Q: The target is acyl carrier protein, with this sequence: MSRHQEIFKLVEGLIKDHKGSEYEVTLDLDLRKDLEVDSVDLMEYIIYLEEAYQIDIPDKDIDAMATVGDMVDYVLKKTSK

The starting design is an antibody Fv: VH: QVQLVQSGAEVKKPGSSVKVSCKASGGDLYNALISWVRQAPGQGLEWMGWIYAKRGRTNYAQKFQGRVIITADESSNTAYMELNSLKSEDTAVYYCAKREPPTPDEEIEFPGLPLKIWGQGTMVTVSS VL: DIVLTQTPLSLPVSLGDQASISCRSSQSLLSSSGNNNLHWYLQKPGQSPKLLIYKASNRASGVPDRFSGSGSGTDFTLKISRVEAEDLGVYFCSQKQIGRPATFGAGTKLELK

A model of the two together, with the target as the first chain:
């Protein structure tokens, strides 16, 4: 499994823990419009990602994330090996 | 070795405020999600909110929205919970607690990590 | 909010008895990874809660093997194979889902007959 796919699986898991196991998750899913995650909910995702991957995600970068794909790509970039 | 040490018991009058402190030792509070939970006498546990000081972010249970303020001070490694407009039903033991961070090695553990490290609790009594 | 319902609320025992405590969740706690986000705590008189079991079946460090947890989805059980005096107190189940408030069961008081 590619690193992109691994990170997507983690982000998918976070969303399903939030919205329910039957909730369909795609890379194009808009974090605010489609998922309706408010800023507090989004911060819980960010905290988990920062803890899990040992990375820093500044507020400006959080504000720039629109989709699940953006979030996955950001983590991939920050954890490149 | 991480320990959370809370301020001492307080007796308050209705309508006043209380501010409970939670100091971390043996670990860094600034980079941790710190939760506050209370327990009225003979009752169960009730989550109040959390703070993630690194990002200056808080989340409050709806029941306490507008009455609770959770803050943290990096230099003293201390979190604070302030509860305003106290009523007799706010008489409780107030706890701070933190979760254990996920282990990143093989498979990332999914969310829902338990609160593992608890402060000793602070009794707040609200009476006339 | 996710409601956790514990039964029984009081469990009188003799030392050496088996004990069994149930926790039922209003929603499934099974994650996409196959873990159940249900935890058990023991609170002894005058003490803060202490983690016993995490993710339904994993014993926390230092917890004796007479404690075991089981269950999946919505139905969970904590068992004590032989109750000792140090096991007396109130047992709580707890859950936390992303974006949802943490919630706790009302507790089960394990006490001597």
């Amino acid at each position: 499994m590619s690193r992109h796919q691994e990170i997507f699986k983690l982000v998918e898991g976070l969303i399903k823990d939030h919205k329910g196991s039957e909730y369909e998750v795609t890379l194009d899913l808009d974090l605010r419009k489609d998922l309706e995650v408010d800023s507090v909910d989004l911060m819980e995702y960010i905290i988990y990602l920062e803890e899990a991957y040992q990375i820093d995600i500044p507020d400006k970068d959080i504000d720039a994330m629109a989709t699940v794909g953006d979030m996955v790509d950001y983590v991939l970039k920050k954890t490149s090996k | 070795q991480v320990q959370l040490v809370q301020s001492g018991a307080e007796v308050k009058k209705p309508g006043s405020s209380v501010k409970v402190s939670c100091k971390a030792s043996g670990g860094d509070l600034y980079n941790a999600l710190i939760s506050w939970v209370r327990q009225a006498p003979g009752q169960g546990l009730e989550w109040m909110g959390w703070i993630y000081a690194k990002r200056g972010r808080t989340n409050y249970a709806q029941k306490f929205q507008g009455r609770v303020i959770i803050t943290a001070d990096e230099s003293s490694n201390t979190a604070y919970m302030e509860l305003n407009s106290l009523k007799s039903e706010d008489t409780a033991v107030y706890y701070c607690a933190k979760r254990e961070p996920p282990t990143p090695d093989e498979e990332i553990e999914f969310p829902g990590l338990p609160l593992k490290i608890w402060g000793q609790g602070t009794m707040v009594t609200v009476s006339s | 909010d996710i409601v956790l319902t514990q039964t029984p609320l009081s469990l009188p025992v003799s030392l050496g008895d088996q004990a069994s405590i149930s926790c039922r969740s209003s929603q499934s706690l099974l994650s996409s990874s196959g873990n159940n986000n249900l935890h058990w705590y023991l609170q002894k008189p005058g003490q803060s809660p202490k983690l016993l079991i995490y993710k339904a079946s994993n014993r926390a460090s230092g917890v004796p093997d007479r404690f075991s947890g089981s269950g999946s989805g919505t139905d969970f059980t904590l068992k004590i194979s032989r109750v000792e005096a140090e096991d007396l107190g109130v047992y709580f189940c707890s859950q936390k889902q992303i974006g949802r408030p943490a919630t706790f069961g009302a507790g089960t008081k394990l006490e001597l007959k």

Where do they meet?

A: On a largely helical, acidic surface, where the target's Asp17, Glu44, Glu50 and Glu51 lie among nonpolar side chains such as Met43 and Ile47, with Asp56 in a nearby loop. Every structure and outcome here is a prediction, and no binding was measured. Binder residues carry H: or L: for the heavy or light chain, numbered sequentially along each; unprefixed residues are the target's.

Q: What does the first trial, H:R55K with L:N58T, do?

A: It is predicted to improve binding and becomes the current lead. In CDR-H2, H:Lys55 keeps the arginine's contact with Met43, salt bridge to Glu50 and hydrogen bond to the Ile57 backbone, and adds a bridge to Asp56. H:Pro104 also gains contact with Ala52. L:58, in CDR-L2, stays off the target, so the lysine is the likelier cause, though it is not tested alone.

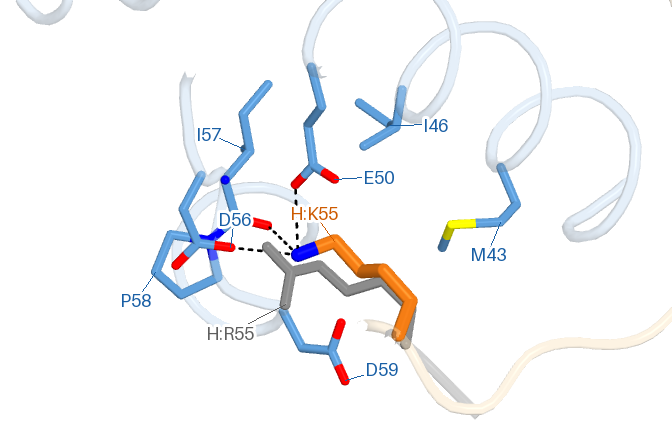
H:R55K near Met43, Glu50, Asp56 and Ile57, with the old side chain gray, the new one orange and target residues blue. Each close-up shows one of several predicted models, with close polar atoms joined by dashes; the text goes by what most predictions agree on, which may be fewer bonds.

Q: What about H:P111Q with L:G99R?

A: The pair is predicted to impair binding. In CDR-H3, proline lies against Leu14, Asp17 and Tyr48; glutamine loses Leu14, though its backbone bonds to Tyr48. In CDR-L3, L:Arg99 reaches His18 and pairs with Asp41, but the L:Lys96 bridge to Glu44 and the L:Asn37 hydrogen bond to Asp17 disappear. The new contacts apparently fail to repay the losses.

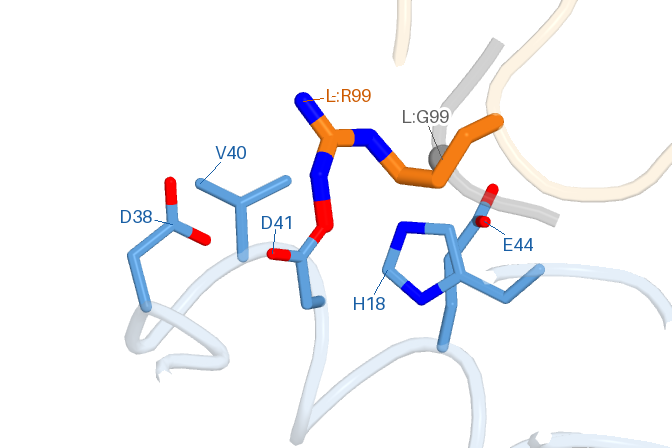
L:G99R beside His18, Asp41 and Glu44.

Q: And H:L33Y, H:F110Y and L:S31P together?

A: They are predicted to be tolerated, with no real change, and the current lead stays. In CDR-H1, tyrosine trades leucine's contact with Ile47 for glancing ones with Glu44, Ile47 and Glu51. H:110 only brushes Tyr48, and L:31 Asp17, before and after, which may explain why so little happens.

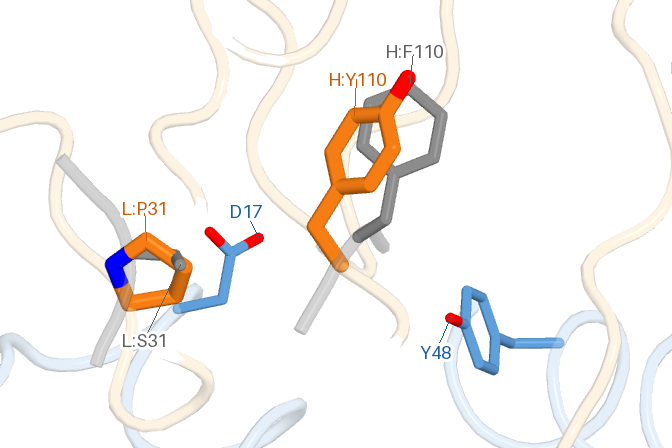
H:F110Y and L:S31P with Tyr48 and Asp17.

Q: How do L:K96L and L:I98H fare in CDR-L3?

A: They come out behind in the prediction. Leucine cannot form the lysine's salt bridge to Glu44 and leaves the target. Histidine keeps isoleucine's contacts with Glu44 and Tyr45 but loses Leu14 and His18, while L:Asn37 releases Asp17. Lost charge pairing and poorer nonpolar fit could both contribute.

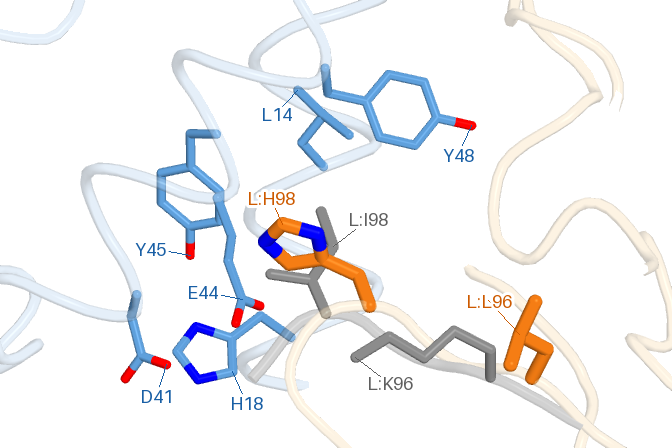
L:I98H and L:K96L near Leu14, His18, Glu44 and Tyr45.

Q: What happens with H:L33V and H:P111Y?

A: This trial is predicted to diminish binding. The shorter valine only grazes Ile47, where leucine rested against it. H:Tyr111 keeps the proline's partners and adds a hydrogen bond to Asp17, but L:Asn37 loses its own bond there. Proline's rigidity may help shape the loop, although the contacts do not settle the cause.

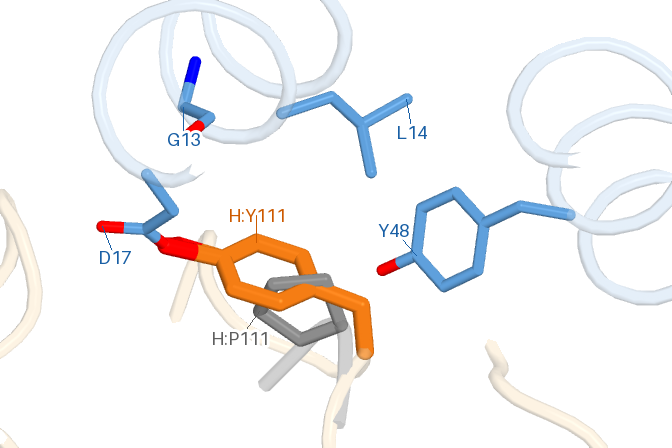
H:P111Y against Leu14, Asp17 and Tyr48.

Q: And L:G99R paired with H:P102R?

A: That combination is predicted to be damaging. L:Arg99 again bridges to Asp41. In CDR-H3, however, proline fits against Tyr48, Glu51 and Ala52, whereas arginine touches only Glu51. H:Pro104 also leaves Ala52 and Tyr53, and L:Asn37 lets go of Asp17. Extra positive charge seems a poor substitute for close fit, even on an acidic target.

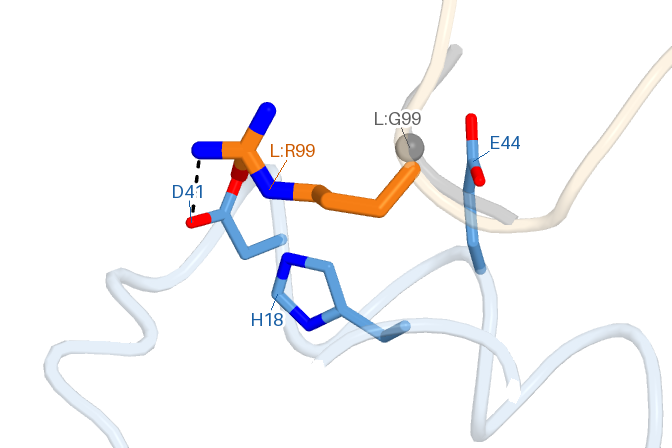
L:G99R with His18, Asp41 and Glu44.

Q: What do H:N31K, H:P101Q and H:P104I do?

A: They are predicted to boost binding, and all three enter the current lead. In CDR-H3, H:Gln101 hydrogen-bonds to the backbone of Glu51, a residue proline only skimmed. H:Ile104 keeps the contacts with Ala52 and Tyr53, and H:Leu113 now meets Tyr48. H:31 makes no lasting contact in either form. The glutamine's bond is a plausible contributor, but the credit cannot be divided.

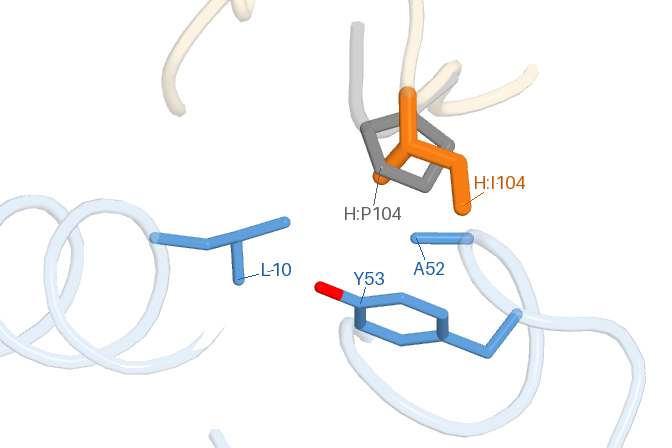
H:P104I beside Leu10, Ala52 and Tyr53.

Q: How about H:K54N with L:I98N?

A: These are predicted to impair binding severely. In CDR-H2, the lysine bridges to Glu50 and Asp56, which neutral asparagine hardly reaches. L:Ile98 lies against Leu14, Asp17, Glu44 and Tyr45, with a backbone bond to Asp17; the smaller, polar asparagine retains only Tyr45. Both a charged and a nonpolar anchor are weakened, which probably accounts for the size of the drop.

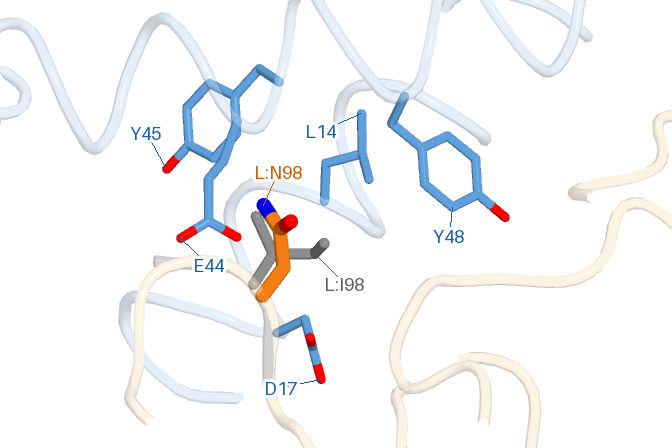
L:I98N among Leu14, Asp17, Glu44 and Tyr45.

Q: What comes of H:R99K and L:L30T?

A: They come out far behind in the prediction. In CDR-H3, lysine preserves arginine's salt bridge to Glu51, and L:30, in CDR-L1, loses only a faint touch on Ser21. Elsewhere, H:Pro111 and L:Asn37 leave Asp17, and H:Leu113 leaves Tyr48. The original residues may support the surrounding loops, but their own contacts do not explain so large a loss.

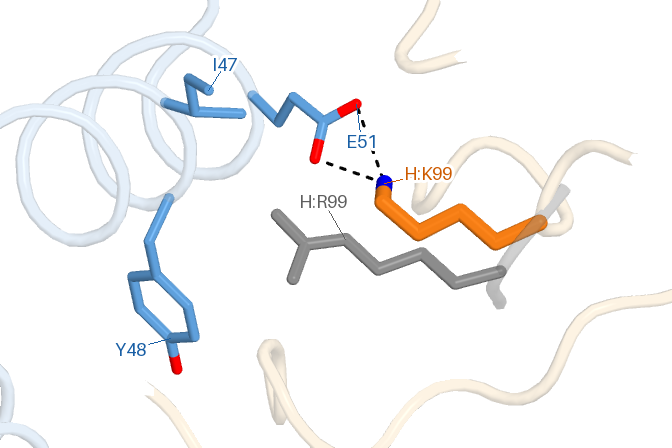
H:R99K near Ile47, Tyr48 and Glu51.

Q: And H:N59M with L:R100T?

A: The prediction puts them behind the current lead. In CDR-H2, methionine meets Val40 just as asparagine does. In CDR-L3, arginine lightly touches His18 and Glu44, and threonine only Glu44. Removing a positive charge near an acid may cost something, but the contacts offer little explanation.

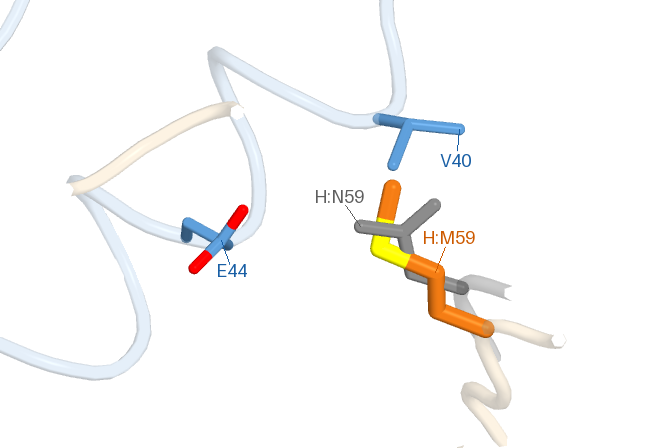
H:N59M beside Val40 and Glu44.

Q: What about H:R99G, H:P102Y and L:G99A?

A: Together they are predicted to diminish binding. Glycine gives up the bridge to Glu51, and H:Tyr102 holds none of the proline's partners. L:Ala99 adds contacts with His18, Asp41 and Tyr45, but the binder settles in a different position. New hydrogen bonds form to Glu44 and Glu51, while H:Tyr52 loses Glu50 and H:Lys54 its salt bridges. This suggests that CDR-H3 helps keep CDR-H2 aligned.

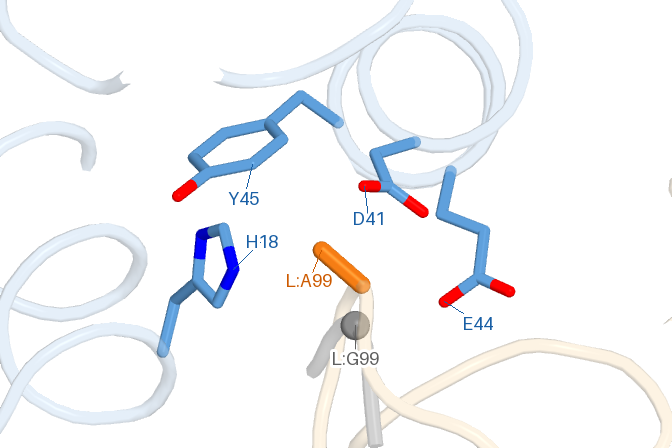
L:G99A among His18, Asp41, Glu44 and Tyr45.

Q: How do H:N59T and L:S32F turn out?

A: They are predicted to be damaging. Threonine maintains the Val40 contact. In CDR-L1, serine touches Lys16, and phenylalanine spreads onto Glu12 and Gly13 too. However, H:Pro111 loses Asp17, L:Ile98 its backbone bond there, and H:Leu113 its contact with Tyr48. The bulky ring may unsettle its neighbours.

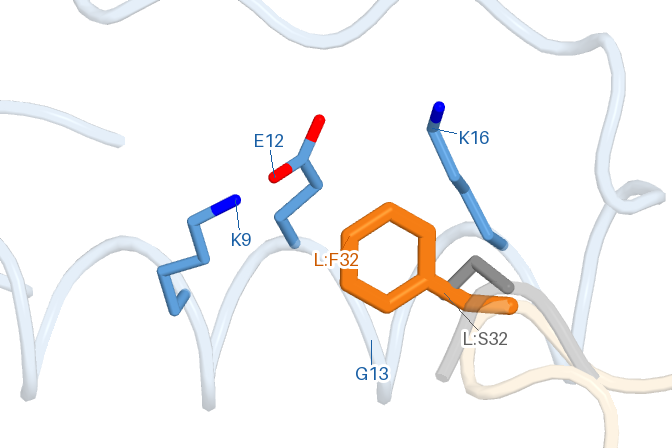
L:S32F against Glu12, Gly13 and Lys16.

Q: What is the effect of H:I104F with L:K96R?

A: Binding is predicted to diminish. Phenylalanine abandons Ala52 and Tyr53 for Glu6 and Leu10, and H:Leu113 comes off Tyr48. L:Arg96 keeps the bridge to Glu44, so the likelier problem is a ring too large for the spot that proline and isoleucine both occupy.

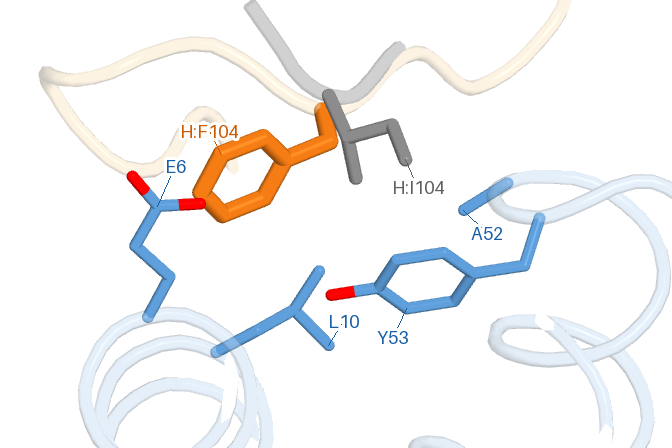
H:I104F with Glu6, Leu10, Ala52 and Tyr53.

Q: And H:K55F with H:F110L?

A: This pair comes out behind in the prediction. H:Phe55 lies against Met43, Ile46, Ile47, Glu50 and Ile62, but forfeits the lysine's salt bridges and its bond to the Ile57 backbone. H:Leu110 exchanges a faint Tyr48 contact for Leu10 and Gly13. Broader nonpolar contact apparently cannot replace charge pairing here.

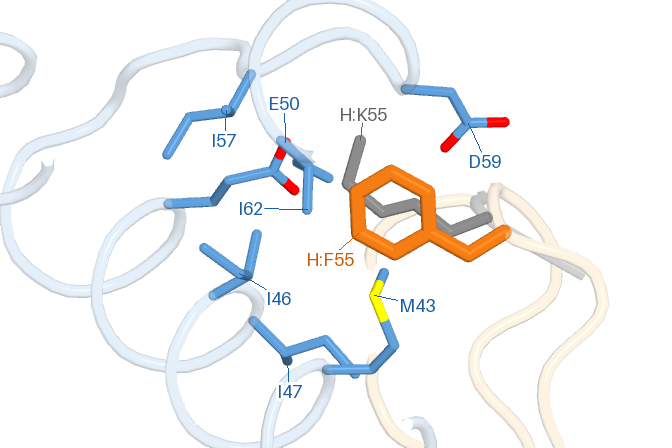
H:K55F among Met43, Ile46, Ile47, Glu50 and Ile62.

Q: What do H:Y52P and H:K54S do in CDR-H2?

A: These replacements are predicted to be highly damaging. Proline still touches Ile47 but has no hydroxyl to bond with Glu50, and serine loses the bridges to Glu50 and Asp56. H:Trp50 also slips off Ile47, perhaps because proline distorts the loop.

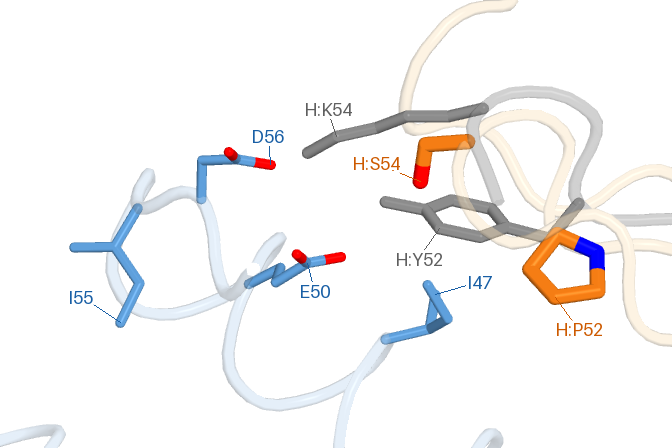
H:Y52P and H:K54S near Ile47, Glu50 and Asp56.

Q: How about H:Y52H, H:K54N and L:Q97N?

A: They are predicted to impair binding. Histidine keeps Ile47 without the hydrogen bond to Glu50, and H:Asn54 forms no salt bridge. In CDR-L3, glutamine rests on Asp17, which the shorter L:Asn97 merely grazes; H:Pro111, L:Asn37 and L:Ile98 also loosen their hold on it. Weaker pairing with these acids is the probable cost.

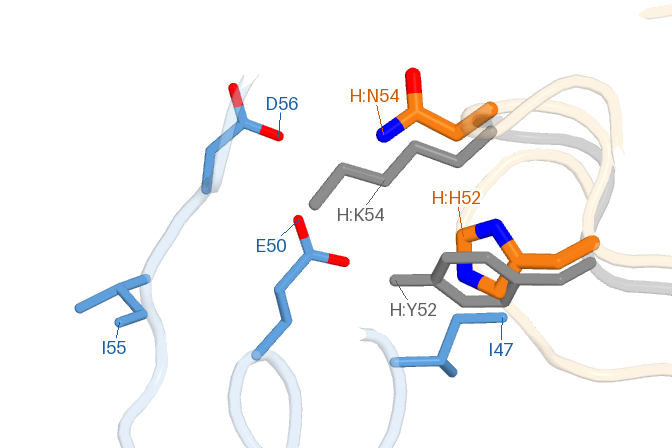
H:K54N and H:Y52H with Ile47, Glu50 and Asp56.

Q: And H:R57V with H:I104V?

A: The trial is predicted to be advantageous and becomes the current lead. In CDR-H2, valine keeps the Met43 contact, and the arginine had no salt bridge to lose. H:Val104 still meets Ala52 and Tyr53, while H:Trp50 gains Val40. Compact nonpolar side chains seem sufficient at both spots, though neither replacement is tested alone.

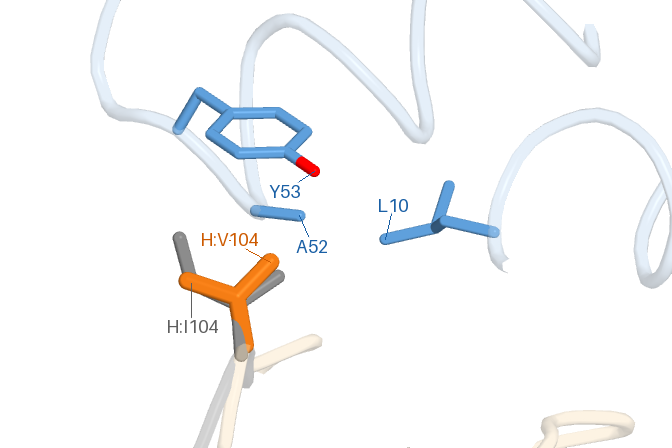
H:I104V beside Leu10, Ala52 and Tyr53.

Q: Which design is best overall?

A: That last one, which comes out far ahead of the start in the prediction, with a confidently modelled interface. It carries H:N31K, H:R55K, H:R57V, H:P101Q, H:P104V and L:N58T.

Its sequence is: VH: QVQLVQSGAEVKKPGSSVKVSCKASGGDLYKALISWVRQAPGQGLEWMGWIYAKKGVTNYAQKFQGRVIITADESSNTAYMELNSLKSEDTAVYYCAKREQPTVDEEIEFPGLPLKIWGQGTMVTVSS VL: DIVLTQTPLSLPVSLGDQASISCRSSQSLLSSSGNNNLHWYLQKPGQSPKLLIYKASTRASGVPDRFSGSGSGTDFTLKISRVEAEDLGVYFCSQKQIGRPATFGAGTKLELK

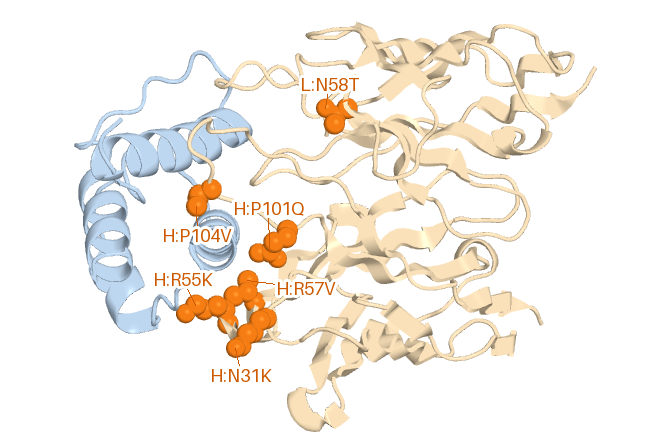
The final complex, with the target pale blue, the binder pale orange and side chains that differ from the start as orange spheres.

Q: What does this target want from a binder?

A: The predictions favor positive charges placed against particular acids: H:Lys54 and H:Lys55 at Glu50 and Asp56, H:Arg99 at Glu51, and L:Lys96 at Glu44. They also favor hydrogen bonds from H:Tyr52 to Glu50, H:Gln101 to the Glu51 backbone, and L:Asn37 to Asp17.

Between these, they favor close nonpolar fit: H:Trp50 over Val40 and Ile47, L:Ile98 between Leu14 and Tyr45, H:Pro102 and H:Pro111 against Tyr48, and compact valines at H:57 and H:104.

Since replacements came in groups, individual blame is uncertain. Still, the predictions argue against neutral residues at H:54 and H:55, polar ones at L:98, bulky rings at H:102, H:104 and L:32, and replacing L:Gly99. New contacts tend not to pay when they disturb the existing ones around Asp17 and Tyr48.